# Swap by swap: a minibinder for a BrnT family toxin

The target is a bacterial BrnT family toxin.

Target sequence: MLEEVNGFDWDEGNSAKCWNRVSKEEIEYLFQQPDILIAPDIQHSENEDRYLAIGISSREKYIFVAFTFRNKQDQILIRPISARYMRDKEVQRYGQRFPKT

Starting binder: MSKLFRFIMNMFDEFVIEAEEGGDAHAYVKQLRRFIEFVEEVRAGFSDEEKKIVEKRMKELEEIAKKLQ

The two are predicted to dock like this:
């Protein structure tokens, strides 16, 4: 049923918001990386089930994607909510958990 | 192991780290509860070995949550 995450849930509600800042290809590439870091979004969304995906893009920059999971027809999909390049304080918090390039 | 299982294991690790950093315990427990509900929804698709690991990690976080409350 849910052995693998099998795609992305893109629609008009989230596509432009994400793709204007980080390309669709970079976002989807991030979720294919074995060293992706997934963290809870405790400080920004008490009323939403949302998580943070963090990794290094093909452009050698840390990117930050807020997302949620969607369960549709027994498939687990990733729904990105927002995406951006990581800021210095976020690199300080999470950066030590990535291999040095 | 499946990609979803790896995501969930990574998430367990991050909840441990967030508890050590200290912060809003109410928000932490609320988000942890939602995460556990998601894990319960999806764990039927995991192998028997993966299910054992998940149960062990869930008990670890339950102990942490008790200390925060």

All structures and outcomes here are computed predictions about the interface, not measurements.

## Trial 1: K3Q + N10S

K3 and N10 sit in the binder's first helix. The starting design, our first parent, has no reliable placement on the target, so their contacts are unknown.

The prediction is that K3Q + N10S leaves the binder holding on more tightly, and it becomes the parent. Q3 hydrogen-bonds to the backbone of target F31 and, through its own backbone, to target E4. S10 rests against target I38 and hydrogen-bonds to its backbone. These directional bonds may fix the helix in place.

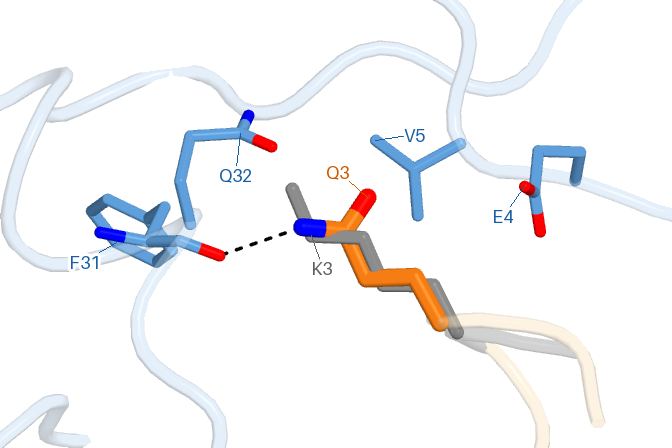
K3Q beside target E4 and F31, with the old side chain gray, the new one orange and target residues blue. Here and below, any dashes link polar atoms that lie close in one sampled model; the description keeps to bonds found in a majority of the models.

## Trial 2: I17K + Q31M

I17, in helix 1, leans on target R97, while Q31, in helix 2, meets target I42.

With both swaps in place, the modelled binder engages the target about as well as the parent, which stays. M31 spreads across target P40, I42, S45 and Y51, but K17 brings a positive charge near R97. Better packing and repulsion may cancel.

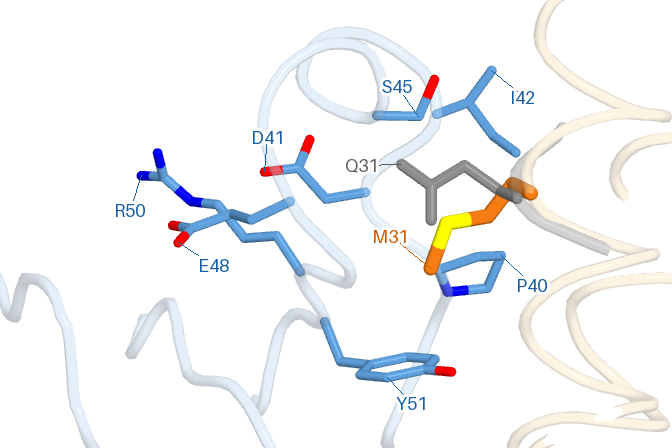
Q31M near target P40, I42, S45 and Y51.

## Trial 3: S2N + R6V + M11Y + E14D

S2 hydrogen-bonds to the backbone of target E3, and R6 grazes target P34. M11 nestles among target I38, A39, P40 and Y51. E14 touches target L37 and A39 and forms a salt bridge with R97.

This variant behaves as a badly compromised binder in the prediction and is dropped. No reliable placement emerges. Tyrosine may be too bulky for M11's niche, though any of the swaps could contribute.

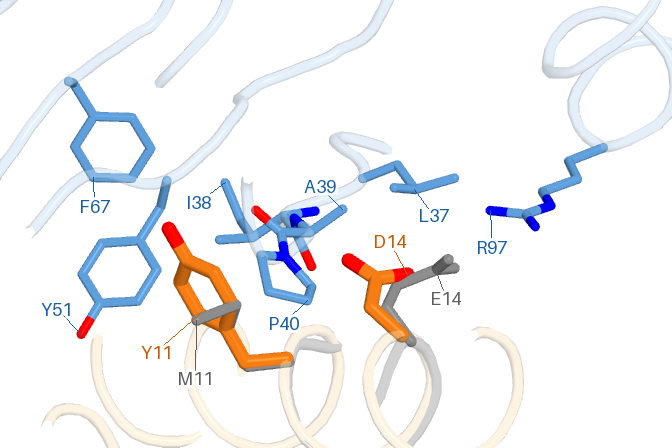
M11Y + E14D overlaid on the parent's pose, near target I38, Y51 and R97.

## Trial 4: L4A + M11L + F35D + F38H

L4 contacts target V5 and F69, and M11 fills its niche by target I38. In helix 2, F35 brushes target Y51 and F38 lies against target F69.

Predicted binding goes far down, so the parent stays. The binder has no clear seat, plausibly because these swaps together strip away nonpolar surface that covers the target's aromatic rings.

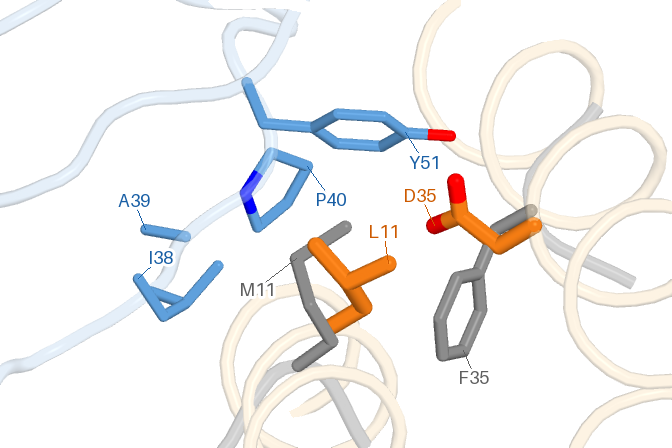
M11L + F35D overlaid on the parent's pose, near target I38, P40 and Y51.

## Trial 5: S10T + E18R

S10 hydrogen-bonds to the backbone of target I38. E18 touches target I42 and pairs with target R93.

S10T + E18R is expected to leave the binder holding less tightly and is not kept. T10 touches target L37 and I38 but loses the hydrogen bond, while R18 faces R93 with a like charge. Either could explain the decline.

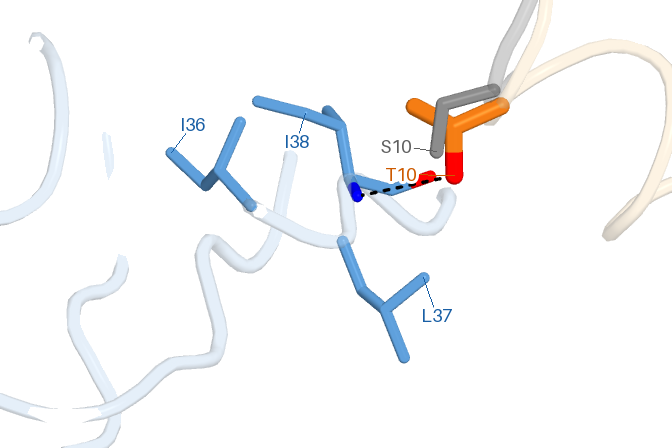
S10T beside target I36, L37 and I38.

## Trial 6: M9Q + Q31M + L32A + R34K

Binder M9 and L32 make no lasting target contact. Q31 meets target I42, and R34 forms a salt bridge with target D49.

With these swaps in place, predicted engagement is better, making this the new parent. M31 reaches target P40, D41, I42, S45 and E48. K34 touches target E48 and D49 without the bridge, and Q9 and A32 stay off the interface. Flexible methionine seems to suit this loop, although trial 2 included it without a net gain.

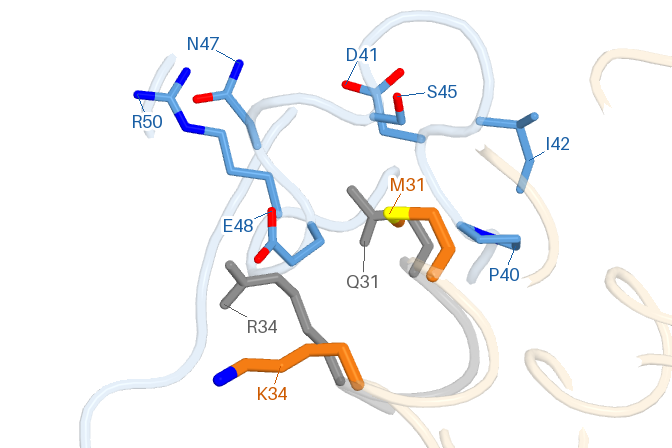
Q31M + R34K near target P40, I42, S45 and E48.

## Trial 7: E14W + M31T

E14 contacts target L37, A39 and R97, while M31 lies along the target loop around I42.

The variant behaves as a weaker binder in the model and is set aside. W14 touches target A39, P40, Y94 and R97 but cannot form the salt bridge, and T31 reaches only target I42. Threonine's shorter reach may cost more than tryptophan adds.

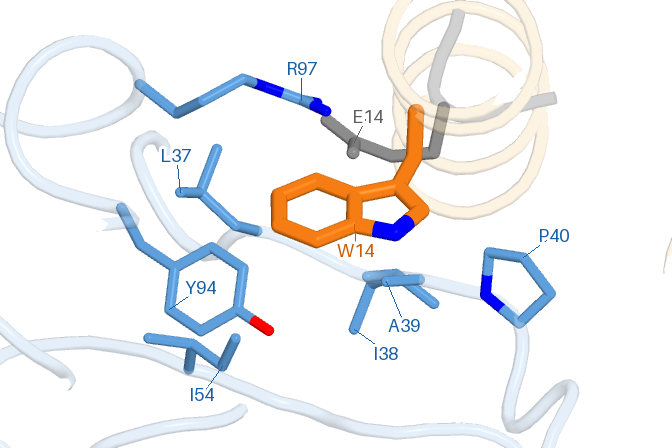
E14W near target A39, P40, Y94 and R97.

## Trial 8: R6M + A27L

R6 skims target Q33 and P34. A27, in helix 2, lightly contacts target I42 and S45.

Computed binding falls steeply, and the parent stays. No dependable complex is predicted. Leucine might crowd the target loop, but such slight contacts do not readily explain so large a loss.

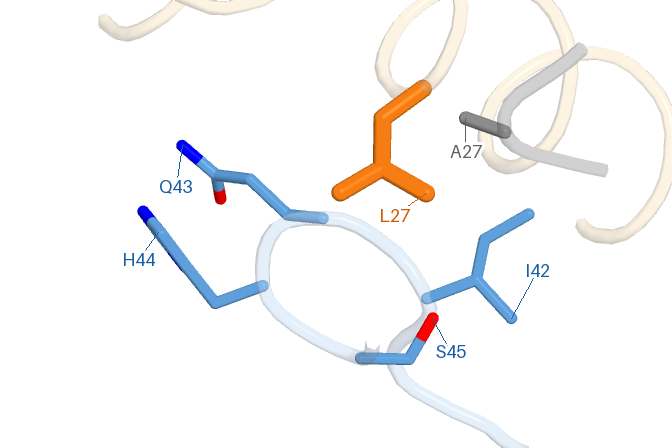
A27L beside target I42, Q43, H44 and S45.

## Trial 9: M31E + K34R

M31 lies against a target loop containing acidic D41 and E48. K34 touches target E48 and D49.

The pair is predicted to leave the binder much more weakly attached, with no settled position, and is discarded. Earlier parents carry R34, so suspicion falls on E31, whose negative charge would face those acids.

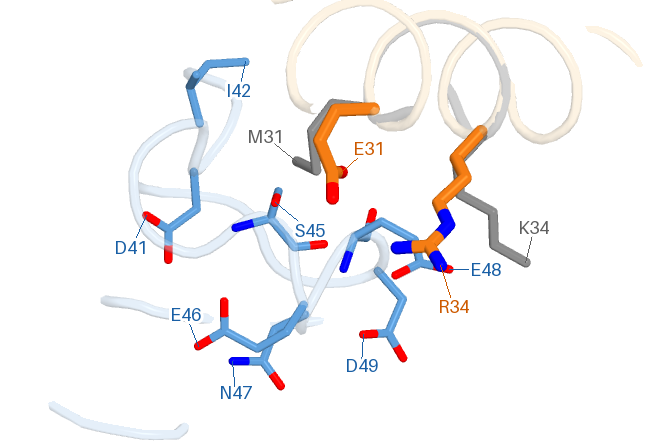
M31E + K34R overlaid on the parent's pose, near target D41, E48 and D49.

## Trial 10: E14D + I17V

Both original residues contact target R97, E14 through a salt bridge and I17 through packing.

With both shortened, the target is engaged far worse in the model, and the parent is retained. The variant's placement is uncertain. Aspartate and valine both favor helices less than the residues they replace, but the cause is unresolved.

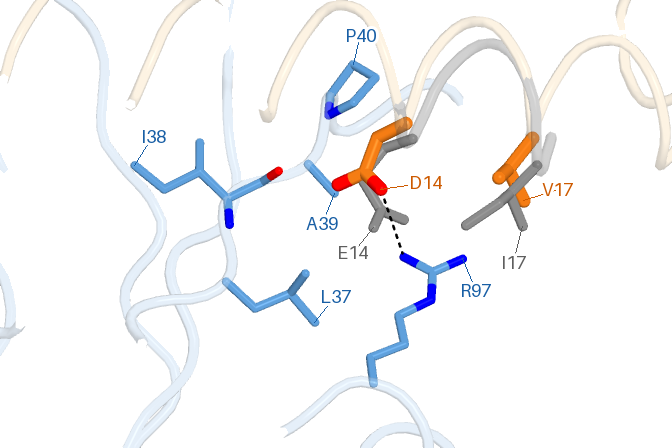
E14D + I17V near target L37, A39 and R97.

## Trial 11: M31R + E41Y

M31 covers the target loop around I42. Binder E41, further along helix 2, grazes target L2 and N71.

This variant is modelled as a severely compromised binder, lacking a clear docking position, and is dropped. Together with trial 9, it suggests that position 31 dislikes either charge, though E41Y may share the blame.

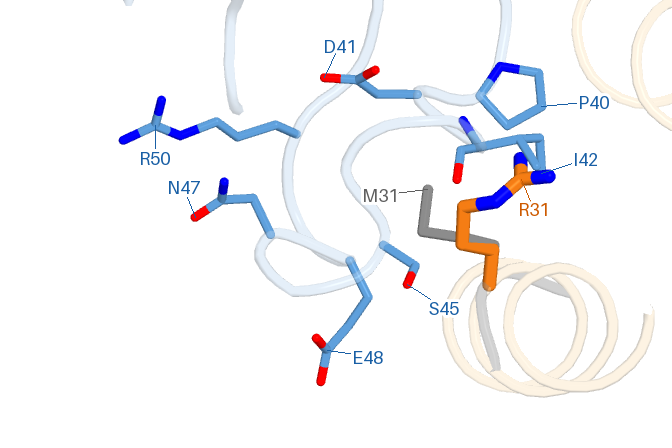
M31R overlaid on the parent's pose, near target P40, I42 and R50.

## Trial 12: R6P + M11E + E14R

R6 brushes target Q33 and P34. M11 occupies its niche and shares a backbone hydrogen bond with target I38, while E14 pairs with target R97.

Predicted binding drops sharply, no convincing complex remains, and the parent stays. Each swap is suspect: proline disrupts helices, E11 puts a charge in nonpolar surroundings, and R14 could repel R97.

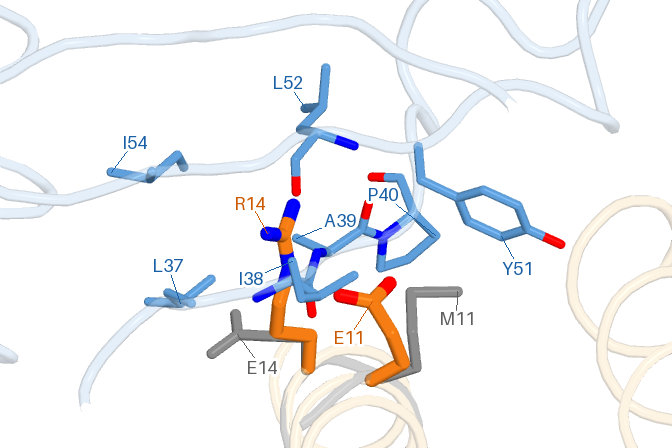
M11E + E14R overlaid on the parent's pose, near target L37, I38 and Y51.

## Trial 13: L4F + I17F

Toward opposite ends of helix 1, L4 touches target F69 and I17 touches target R97.

L4F + I17F is expected to loosen the binder's hold greatly and is not kept. The binder cannot be placed reliably. Rigid rings may fit poorly where smaller side chains sat, though neither swap is tested alone.

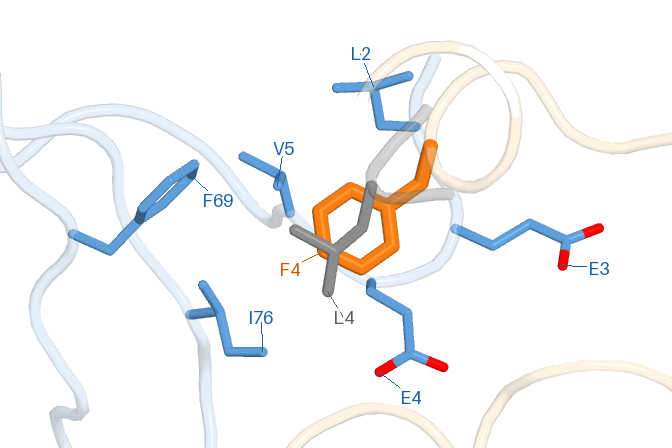
L4F near target V5, F69 and I76.

## Trial 14: R6K + E41L

R6 lies at the fringe of target Q33 and P34, and E41 just reaches target L2 and N71.

With this pair in place, predicted engagement is far worse than the parent's, so the parent continues. No trustworthy arrangement emerges, and the contacts do not explain why, especially as lysine preserves the positive charge.

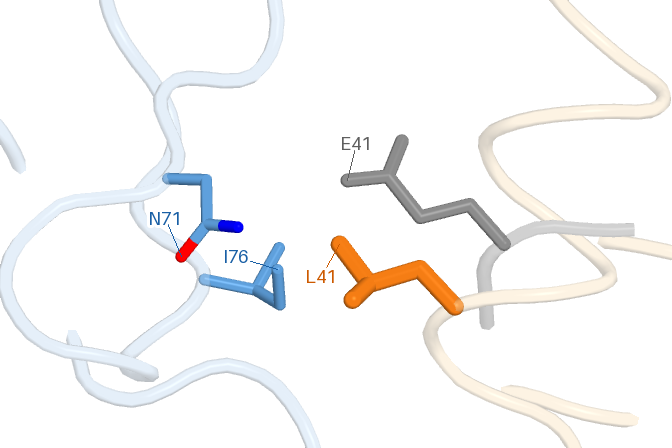
E41L near target N71 and I76.

## Trial 15: E14G + K52R

E14 touches target L37 and A39 and bridges to R97. Binder K52, in helix 3, has no regular partner on the target.

The variant behaves as an improved binder in the prediction and becomes the parent. G14 only skims target L37 through P40, and R52 stays off the interface, so the salt bridge is dispensable. Binder L4 trades target F69 for E4 and I76, gaining a backbone hydrogen bond to E4. Removing a side chain may let the helix settle differently.

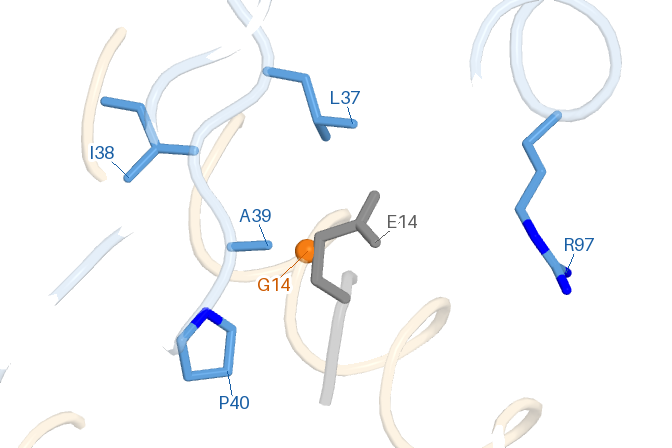
E14G beside target L37 through P40 and R97.

## Trial 16: F7M + K34R + E41N

F7 sits in a hydrophobic patch of target V5, F31, I36, I38, F69 and I78. K34 now forms a salt bridge with target D49, and E41 has no persistent contact.

Predicted binding goes up, and the swaps are kept. M7 gives up target V5 and I36 but reaches F67, perhaps because a flexible chain follows the patch better than a ring. R34 keeps the bridge and N41 grazes target L2. Binder R6 gains a hydrogen bond to the backbone of target Q32, and binder E21 pairs with target K100. No single swap can claim the credit.

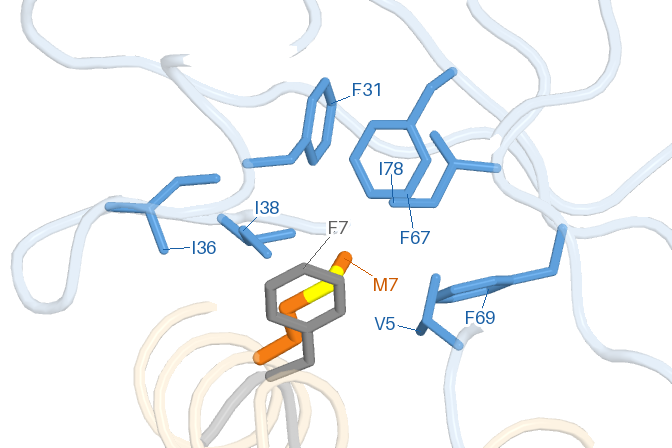
F7M among target F31, I38, F67, F69 and I78.

## What this target wants

The best design comes from trial 16 and is predicted to bind far better than the start. It carries K3Q + F7M + M9Q + N10S + E14G + Q31M + L32A + E41N + K52R, with position 34 back at arginine.

Final binder: MSQLFRMIQSMFDGFVIEAEEGGDAHAYVKMARRFIEFVENVRAGFSDEEKRIVEKRMKELEEIAKKLQ

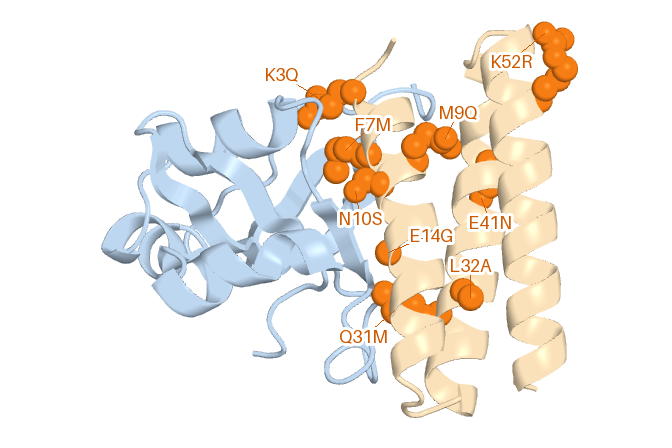
The final complex, with the target pale blue, the binder pale orange and side chains that differ from the start as orange spheres.

The predictions favor a nonpolar center: binder L4 against target V5, flexible M7 and M11 around target I38 and F69, and aromatic F15 and F38 against target Y51 and F69 respectively. Long, uncharged M31 suits the target loop around I42, and position 14 does well with no side chain.

Around that center, they favor Q3, R6 and S10 hydrogen-bonding to the target's backbone, plus complementary charges: E21 with target R97 and K100, and R34 with target D49.

Because the swaps come in groups, the cautions are inferences. The predictions argue against charge at binder position 31, replacing L4, R6, S10 or M11, bulky hydrophobic residues at 27 or 41, and positive side chains beside target R93 or R97.